# Nanobody design against ribosomal RNA small subunit methyltransferase D

The target, ribosomal RNA small subunit methyltransferase D from Helicobacter: MPTPLFKILGGSLKGLSLHLPPKTTTRPTKAIIKQSVFNVLGTSIQNSSFIEVFGGSASMGLEALSLGAHQALFFEKDPLVFKVLQQNIQLCQARLQSLRAQSYLGDAFQLLPTHLAHLELQGLLILYLDPPFKPNLYPLCWELLEKLDLTRALEHGVLIILEHQSSEHMGTNPPSFSIIKQRKFGKTSLSYYIFKGK

The starting nanobody, numbered sequentially like the target: EVQLVESGGGLVQAGGSLRLSCAASGFTFPPLLVTWYRQAPGKEREWVAAIDRQGETSYADSVKGRFTISRDNSKNTVYLQMNSLKPEDTAVYYCNVLRFDSGDPLARYWGQGTQVTVSS

Modelled complex:
Amino acid sequence: MPTPLFKILGGSLKGLSLHLPPKTTTRPTKAIIKQSVFNVLGTSIQNSSFIEVFGGSASMGLEALSLGAHQALFFEKDPLVFKVLQQNIQLCQARLQSLRAQSYLGDAFQLLPTHLAHLELQGLLILYLDPPFKPNLYPLCWELLEKLDLTRALEHGVLIILEHQSSEHMGTNPPSFSIIKQRKFGKTSLSYYIFKGK
Amino acid sequence: EVQLVESGGGLVQAGGSLRLSCAASGFTFPPLLVTWYRQAPGKEREWVAAIDRQGETSYADSVKGRFTISRDNSKNTVYLQMNSLKPEDTAVYYCNVLRFDSGDPLARYWGQGTQVTVSS
Repeated sequence: MPTPLFKILGGSLKGLSLHLPPKTTTRPTKAIIKQSVFNVLGTSIQNSSFIEVFGGSASMGLEALSLGAHQALFFEKDPLVFKVLQQNIQLCQARLQSLRAQSYLGDAFQLLPTHLAHLELQGLLILYLDPPFKPNLYPLCWELLEKLDLTRALEHGVLIILEHQSSEHMGTNPPSFSIIKQRKFGKTSLSYYIFKGK
Repeated sequence: EVQLVESGGGLVQAGGSLRLSCAASGFTFPPLLVTWYRQAPGKEREWVAAIDRQGETSYADSVKGRFTISRDNSKNTVYLQMNSLKPEDTAVYYCNVLRFDSGDPLARYWGQGTQVTVSS
């Protein structure tokens, strides 16, 4: 059965076709959203560490690597989705062997604090969050972000990008984070925060 | 063209005070975030203090209670008031600005730095 495809939009892997997980509906705005994120990041992506907290197909993190991020980490709880995620990483590595991508099967809320604490940082630290469609996950995302030891990354800068439904009430971000940009794409919005320390 | 000019550094005795200035031009003030960093010879650059567009501030533990970051939007200037200075505060101090323009990418800009020397 043919699997849906998407493409790397820019950088050293531009045009490479990757797989979407089963039951994933390709939305017309998803490519526009990805292009918007990396247009916002510009050259700040160079040498960054890109964490795709809810890994999915690895679309954002693999795009980041193609554009010059130093490394990307992916967390995915669903084993079937994780298999597709790993396949996509392998397809990218076949073209660019130096590609630094690490993937972890499991609950990001459990795994991310430990893996981030051990990550060697250089450049901007970027945390990209596109949680599954369940409105009650956004407060848990803020709890996770508050739990992370982001202070050691302040020397490089820490950017949080939250992809969310436009209609969803996100609540007040904690004082350690400052919203710096928000973009609306119909029913989907992107909110950008910087961690400024406690 | 974005320009950041730090000033106000100098030699001061331990326990003394200095006020650093970061004068900004070439973009719409205030920026999204202004951060002071410092770098002592042979050491990694260290984050010191930050102020966001809304005026909310944050500080490194090593400077809390002694340093105050502030902003004067009419002068396009951010300040770092440094009180109770210690020899460990000796460093070149840099300001850094985070901004967007409409349609432009996120960008960070650095000043040239101003030397602070604290003698015992």

Every structure and outcome here comes from computed predictions, not from measurements.

## The CDR2 and CDR3 contacts

The first variant combines D52S and P105D. In CDR2, D52 hydrogen-bonds to target S178 and forms a salt bridge with target K196, while P105 in CDR3 grazes target residues N39 to G42. In a word, the prediction is worse. No reliable binding pose emerges. Serine cannot make the salt bridge, but either mutation could be responsible, and the starting design remains the baseline.

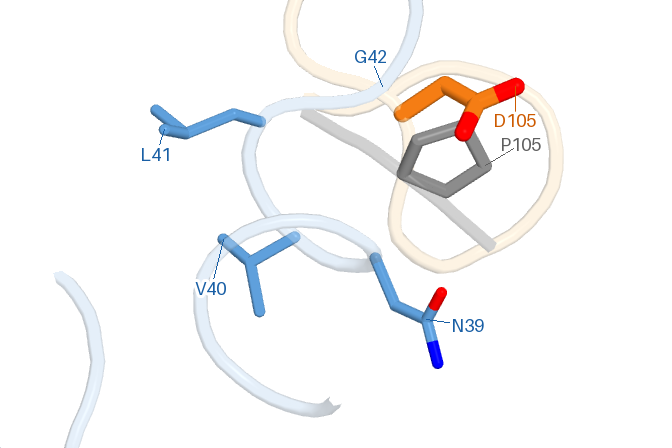
P105D beside target N39, V40, L41 and G42, with the old side chain gray, the new one orange and target residues blue. Each close-up shows one of several predicted models, with close polar atoms joined by dashes; some don't hold up in repeat predictions, and the text doesn't count them.

R108Q changes a CDR3 arginine that hydrogen-bonds to the backbone of target H156. The predicted interaction loses a great deal of strength against the baseline. The variant cannot be placed on the target with confidence, so the cause is unclear, and R108 stays.

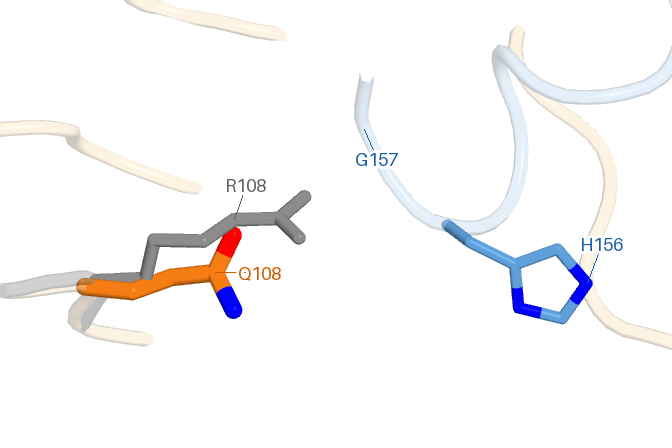
R108Q near target H156 and G157, with the variant laid onto the earlier design's pose.

L98F replaces a CDR3 leucine that only brushes target I180 and I194. Scoring it suggests better binding. F98 packs against target L124 and I194, and binder D104 gains salt bridges to target K181 and R183. The larger ring probably fills hydrophobic space that leucine leaves open. L98F joins the baseline.

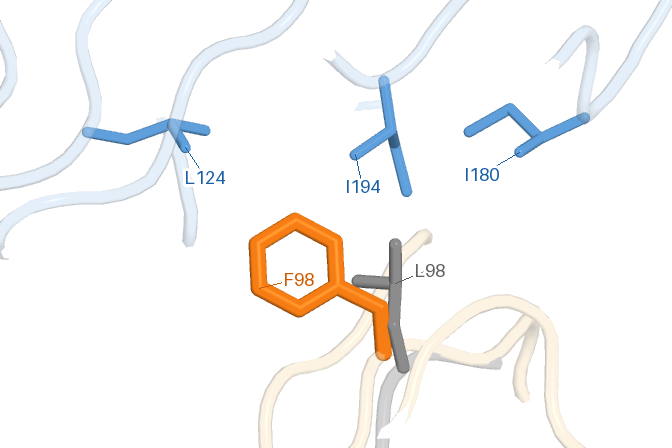
L98F with target L124, I180 and I194.

E56Y alters a CDR2 glutamate at the fringe of target K196. Put simply, the binder is expected to stick less tightly. Tyrosine makes equally little contact, so the loss may reflect removing a negative charge near the lysine. E56 stays.

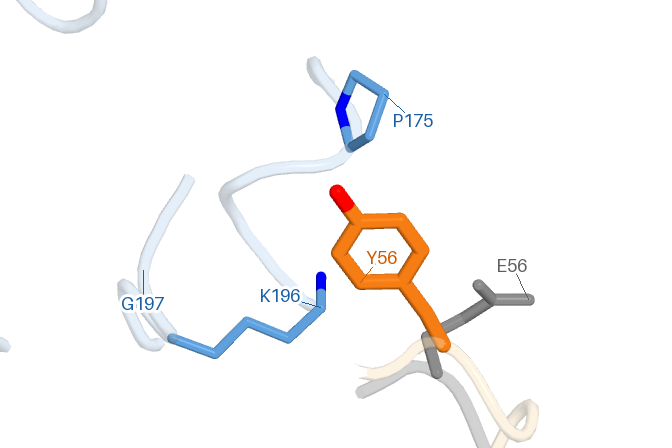
E56Y with target P175, K196 and G197.

## The middle of CDR3 and the CDR1 loop

D104Y replaces the CDR3 aspartate that pairs with target K181 and R183. The one-word forecast is worse. Y104 finds no lasting contact, and binder F100 loses its packing on target I180. The bulky ring may disturb the loop while offering nothing in place of the salt bridges. D104 stays.

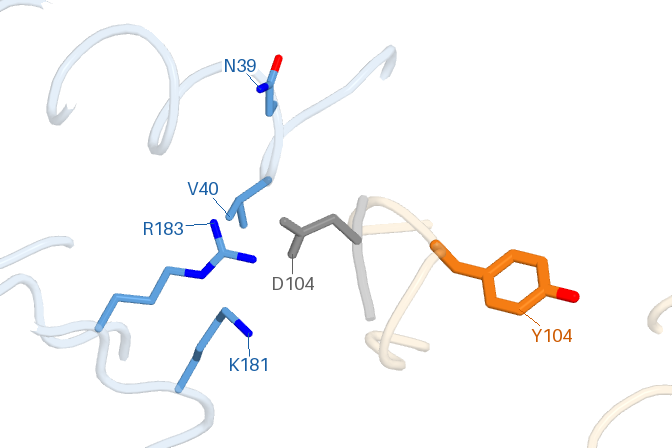
D104Y with target N39, V40, K181 and R183.

P105R changes the proline lying lightly against target N39, V40 and G42. The modelled interaction gains a great deal of strength over the baseline. R105 packs on target G42, while binder L32 picks up target I194 and binder R108 packs on target H156. The F100 contact with target V40 and the D104 bridge to target R183 disappear. Arginine forms no salt bridge of its own, so its reach, or release from proline's rigidity, may let the loop settle better. P105R is carried forward.

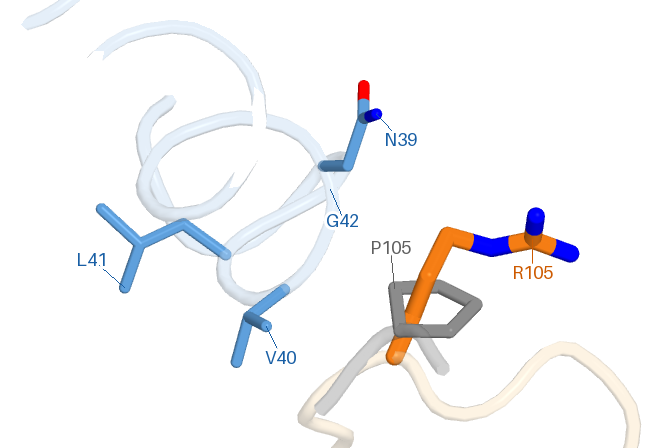
P105R with target N39, V40, L41 and G42.

F29S shrinks a CDR1 residue that has no consistent target contact. Scoring suggests essentially unchanged binding. Serine makes no lasting contact either, as expected for a position outside the interface. The baseline keeps F29.

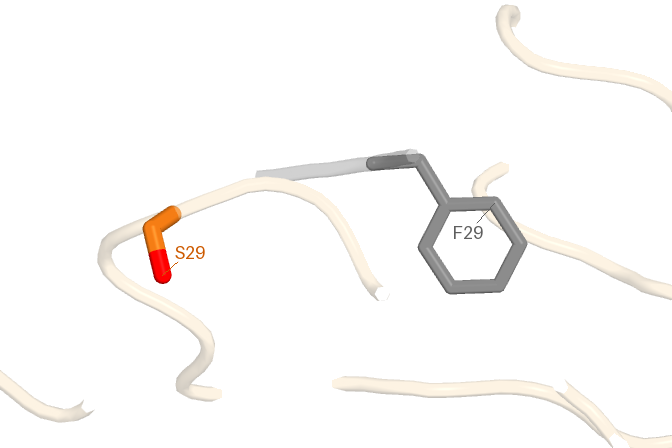
F29S, with the old binder laid onto the new pose and no target residue close enough to draw.

D104G and A107E come together in CDR3, where D104 bridges to target K181 and A107 skims target S44. Put simply, the binder is predicted to stick about as before. G104 gives up the bridge and grazes target V40, while E107 remains marginal. The bridge therefore looks dispensable, unless E107 compensates for it. Neither mutation is kept.

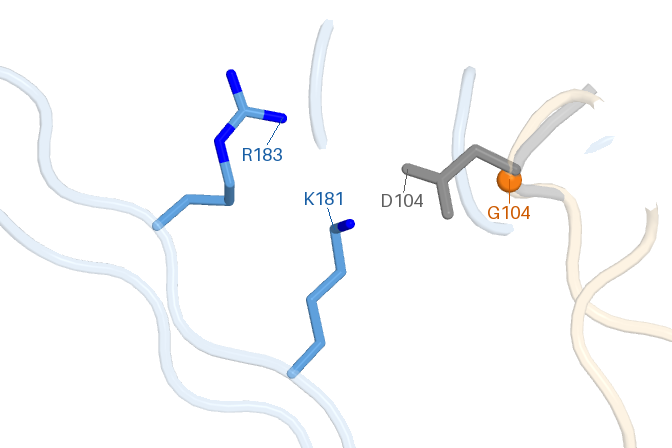
D104G with target K181 and R183.

L106W enlarges a CDR3 leucine that packs on target L159 and whose backbone hydrogen-bonds to target V40 and S44. The predicted result is far worse. W106 keeps the V40 bond and packs on target L124, L159, I180 and I194, but the S44 bond is gone. Binder F100 and D104 regain target V40 and R183, respectively, while binder F98 loses target L124 and binder L32 loses target I194. Tryptophan seems to crowd its neighbors out of a shared hydrophobic patch, so touching more residues need not mean fitting better. L106 stays.

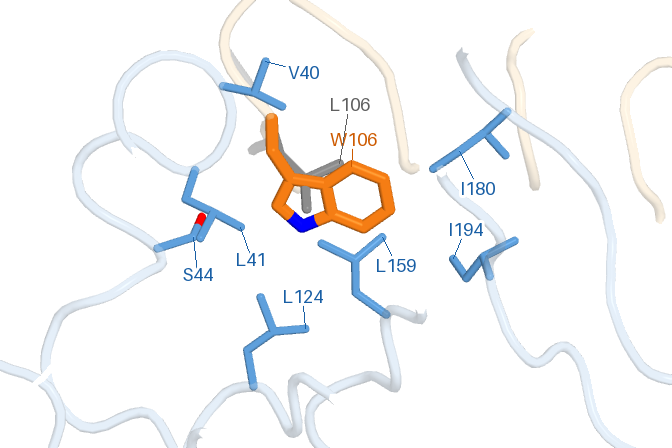
L106W with target V40, L41, S44, L124, L159, I180 and I194.

## Around target I194 and K181

L33E is paired with R105Q. L33 in CDR1 packs on target I194 and K196, and R105 rests on target G42. The computed interaction falls far below the baseline in strength. E33 retains only I194, and Q105 still touches G42. Binder E56 gains a salt bridge to target K196, but binder L32, Y37 and W47 lose packing on target I194, L154 and G197, respectively. A charge against hydrophobic I194 is a plausible cost, though losing the arginine may also matter. Both mutations are dropped.

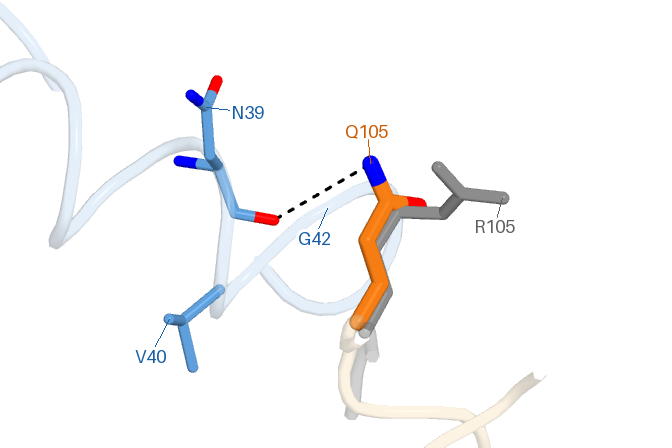
R105Q with target N39, V40 and G42.

D104E lengthens the acidic side chain that pairs with target K181. Scoring suggests much the same binding. E104 keeps the salt bridge, so this position appears to tolerate the extra length. D104 remains.

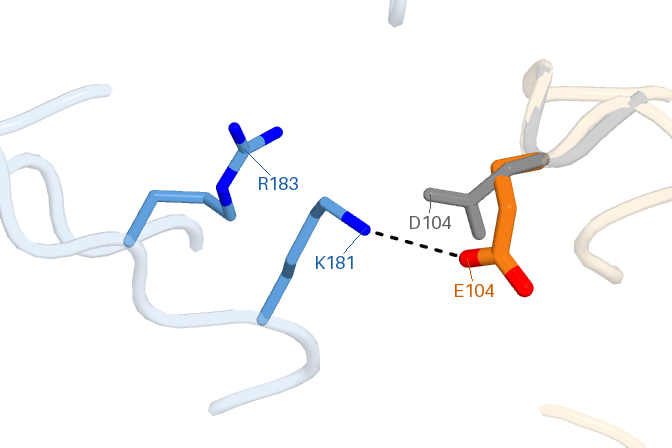
D104E with target K181 and R183.

L33R and F100Y change the leucine on target I194 and K196 and the CDR3 phenylalanine on target I180 and K181. Put simply, the binder is expected to stick far less tightly. No dependable pose is found. Arginine could be repelled by K196, or tyrosine's hydroxyl could fit poorly by I180, and this variant cannot separate the two. The baseline stands.

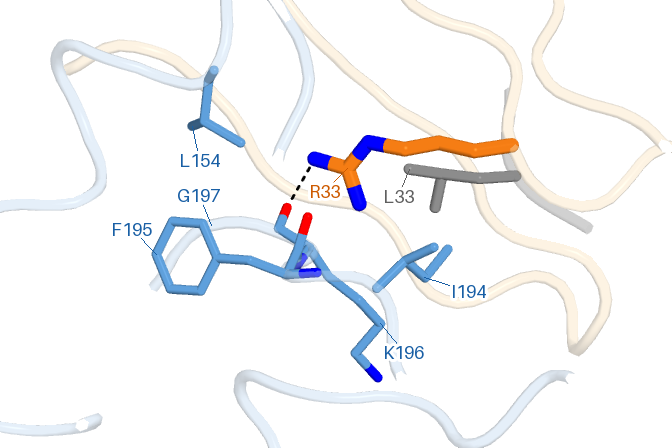
L33R with target L154, I194, F195, K196 and G197.

## CDR2 and the target's C-terminal tail

S58D replaces a CDR2 serine that hydrogen-bonds to the backbone of target K196 and packs on K196 and G197. In a word, the prediction is worse. D58 bonds to the backbone of target K198 and packs there instead, while binder L32 loses target I194. Aspartate lacks serine's hydrogen-bond-donating hydroxyl, which may explain the shift along the tail. S58 stays.

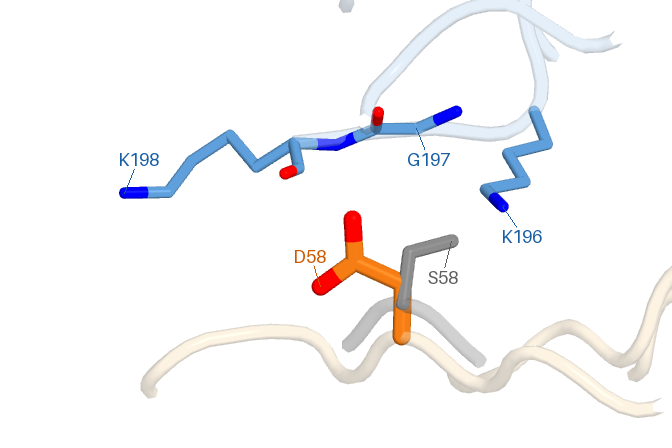
S58D with target K196, G197 and K198.

S58T is combined with R108Q. S58 holds target K196 and G197, while R108 now bonds to the backbones of target E155 and H156 and packs on H156. The predicted interaction gains strength over the baseline. T58 preserves serine's contacts, and Q108 keeps only the E155 bond. Binder Y37 gains a bond to the E155 backbone and binder E56 bridges to target K196, while binder L32 and L106 lose target I194 and L159, respectively.

Threonine keeps the hydroxyl and adds a methyl group, which may steady the contact with the tail. Still, neither mutation can be credited alone. R108Q by itself scores far worse on the starting design, so its effect probably depends on the surrounding sequence. Both are carried forward.

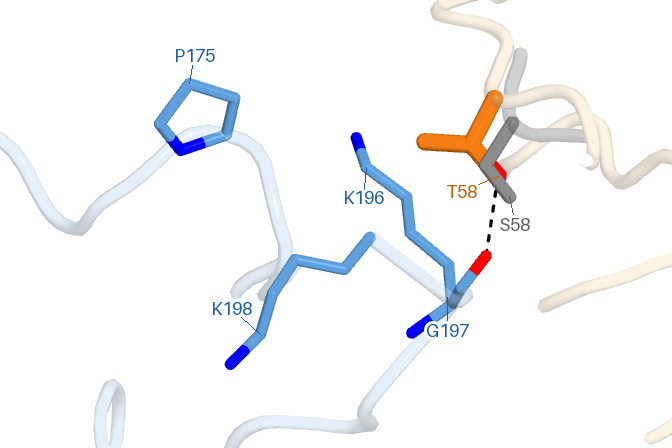
S58T with target P175, K196, G197 and K198.

R53K swaps a CDR2 arginine that just reaches target I179 and I180. Scoring suggests binding is about unchanged. K53 has no persistent contact, implying that the arginine's light touch contributes little. R53 stays.

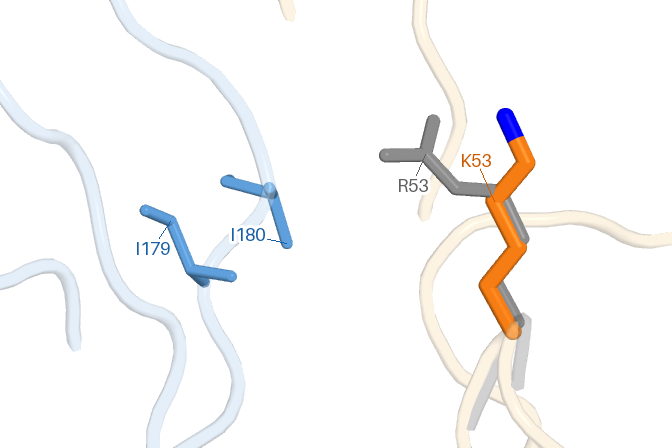
R53K with target I179 and I180.

Y59E changes a CDR2 tyrosine at the edge of target K198. Put simply, the binder is predicted to stick much as before. E59 stays just as peripheral and forms no salt bridge, so an opposite charge nearby is apparently not enough. Y59 remains.

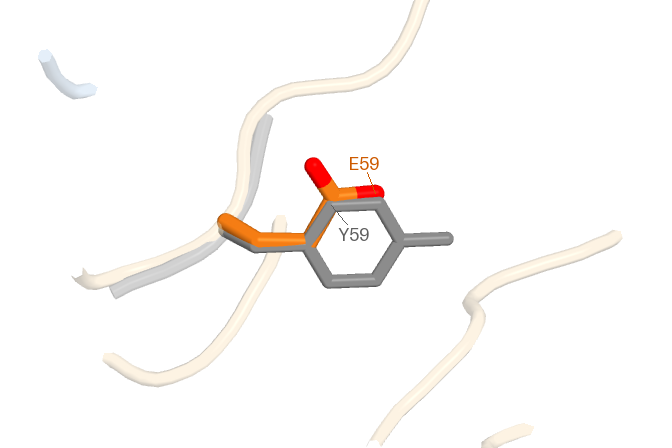
Y59E, with no target residue close enough to draw.

## The whole interface

The best design carries S58T, L98F, P105R and R108Q. It has a confidently modelled interface and is predicted to bind far better than the starting nanobody.

Its sequence: EVQLVESGGGLVQAGGSLRLSCAASGFTFPPLLVTWYRQAPGKEREWVAAIDRQGETTYADSVKGRFTISRDNSKNTVYLQMNSLKPEDTAVYYCNVFRFDSGDRLAQYWGQGTQVTVSS

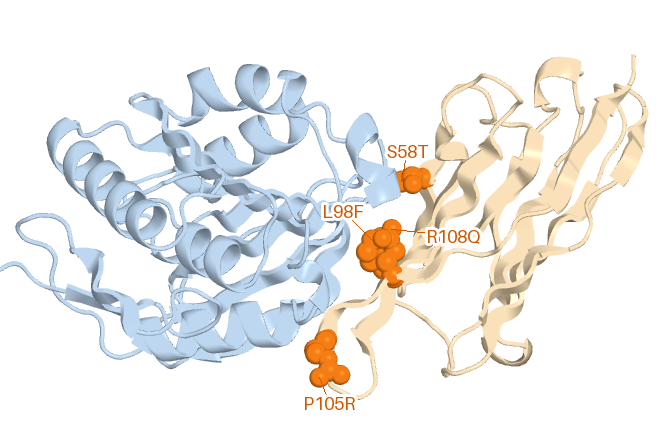
The final complex, with the target pale blue, the binder pale orange and side chains that differ from the start as orange spheres.

The predictions favor well-fitted hydrophobic side chains over target L124, I180 and I194, supplied by binder L32, L33, F98, F100 and L106. Phenylalanine beats leucine at 98, while leucine beats tryptophan at 106, where the backbone bonds to target V40 and S44. Beside target G42, arginine at 105 is strongly preferred to proline.

Around target K196, the favored binder has acidic D52 and E56 and a small hydroxyl side chain at 58. Target L154 and E155 are held by framework residues Y37, R45, W47 and W110, with Q108 bonding to the E155 backbone. That glutamine is supported only in the company of the other retained mutations.

The predictions argue against tyrosine at binder positions 56 and 104, aspartate at 58 and tryptophan at 106. Charge at 33 also looks risky, although it appears only in paired mutations. Binder positions 29, 53 and 59 tolerate the substitutions tried but show no predicted gain.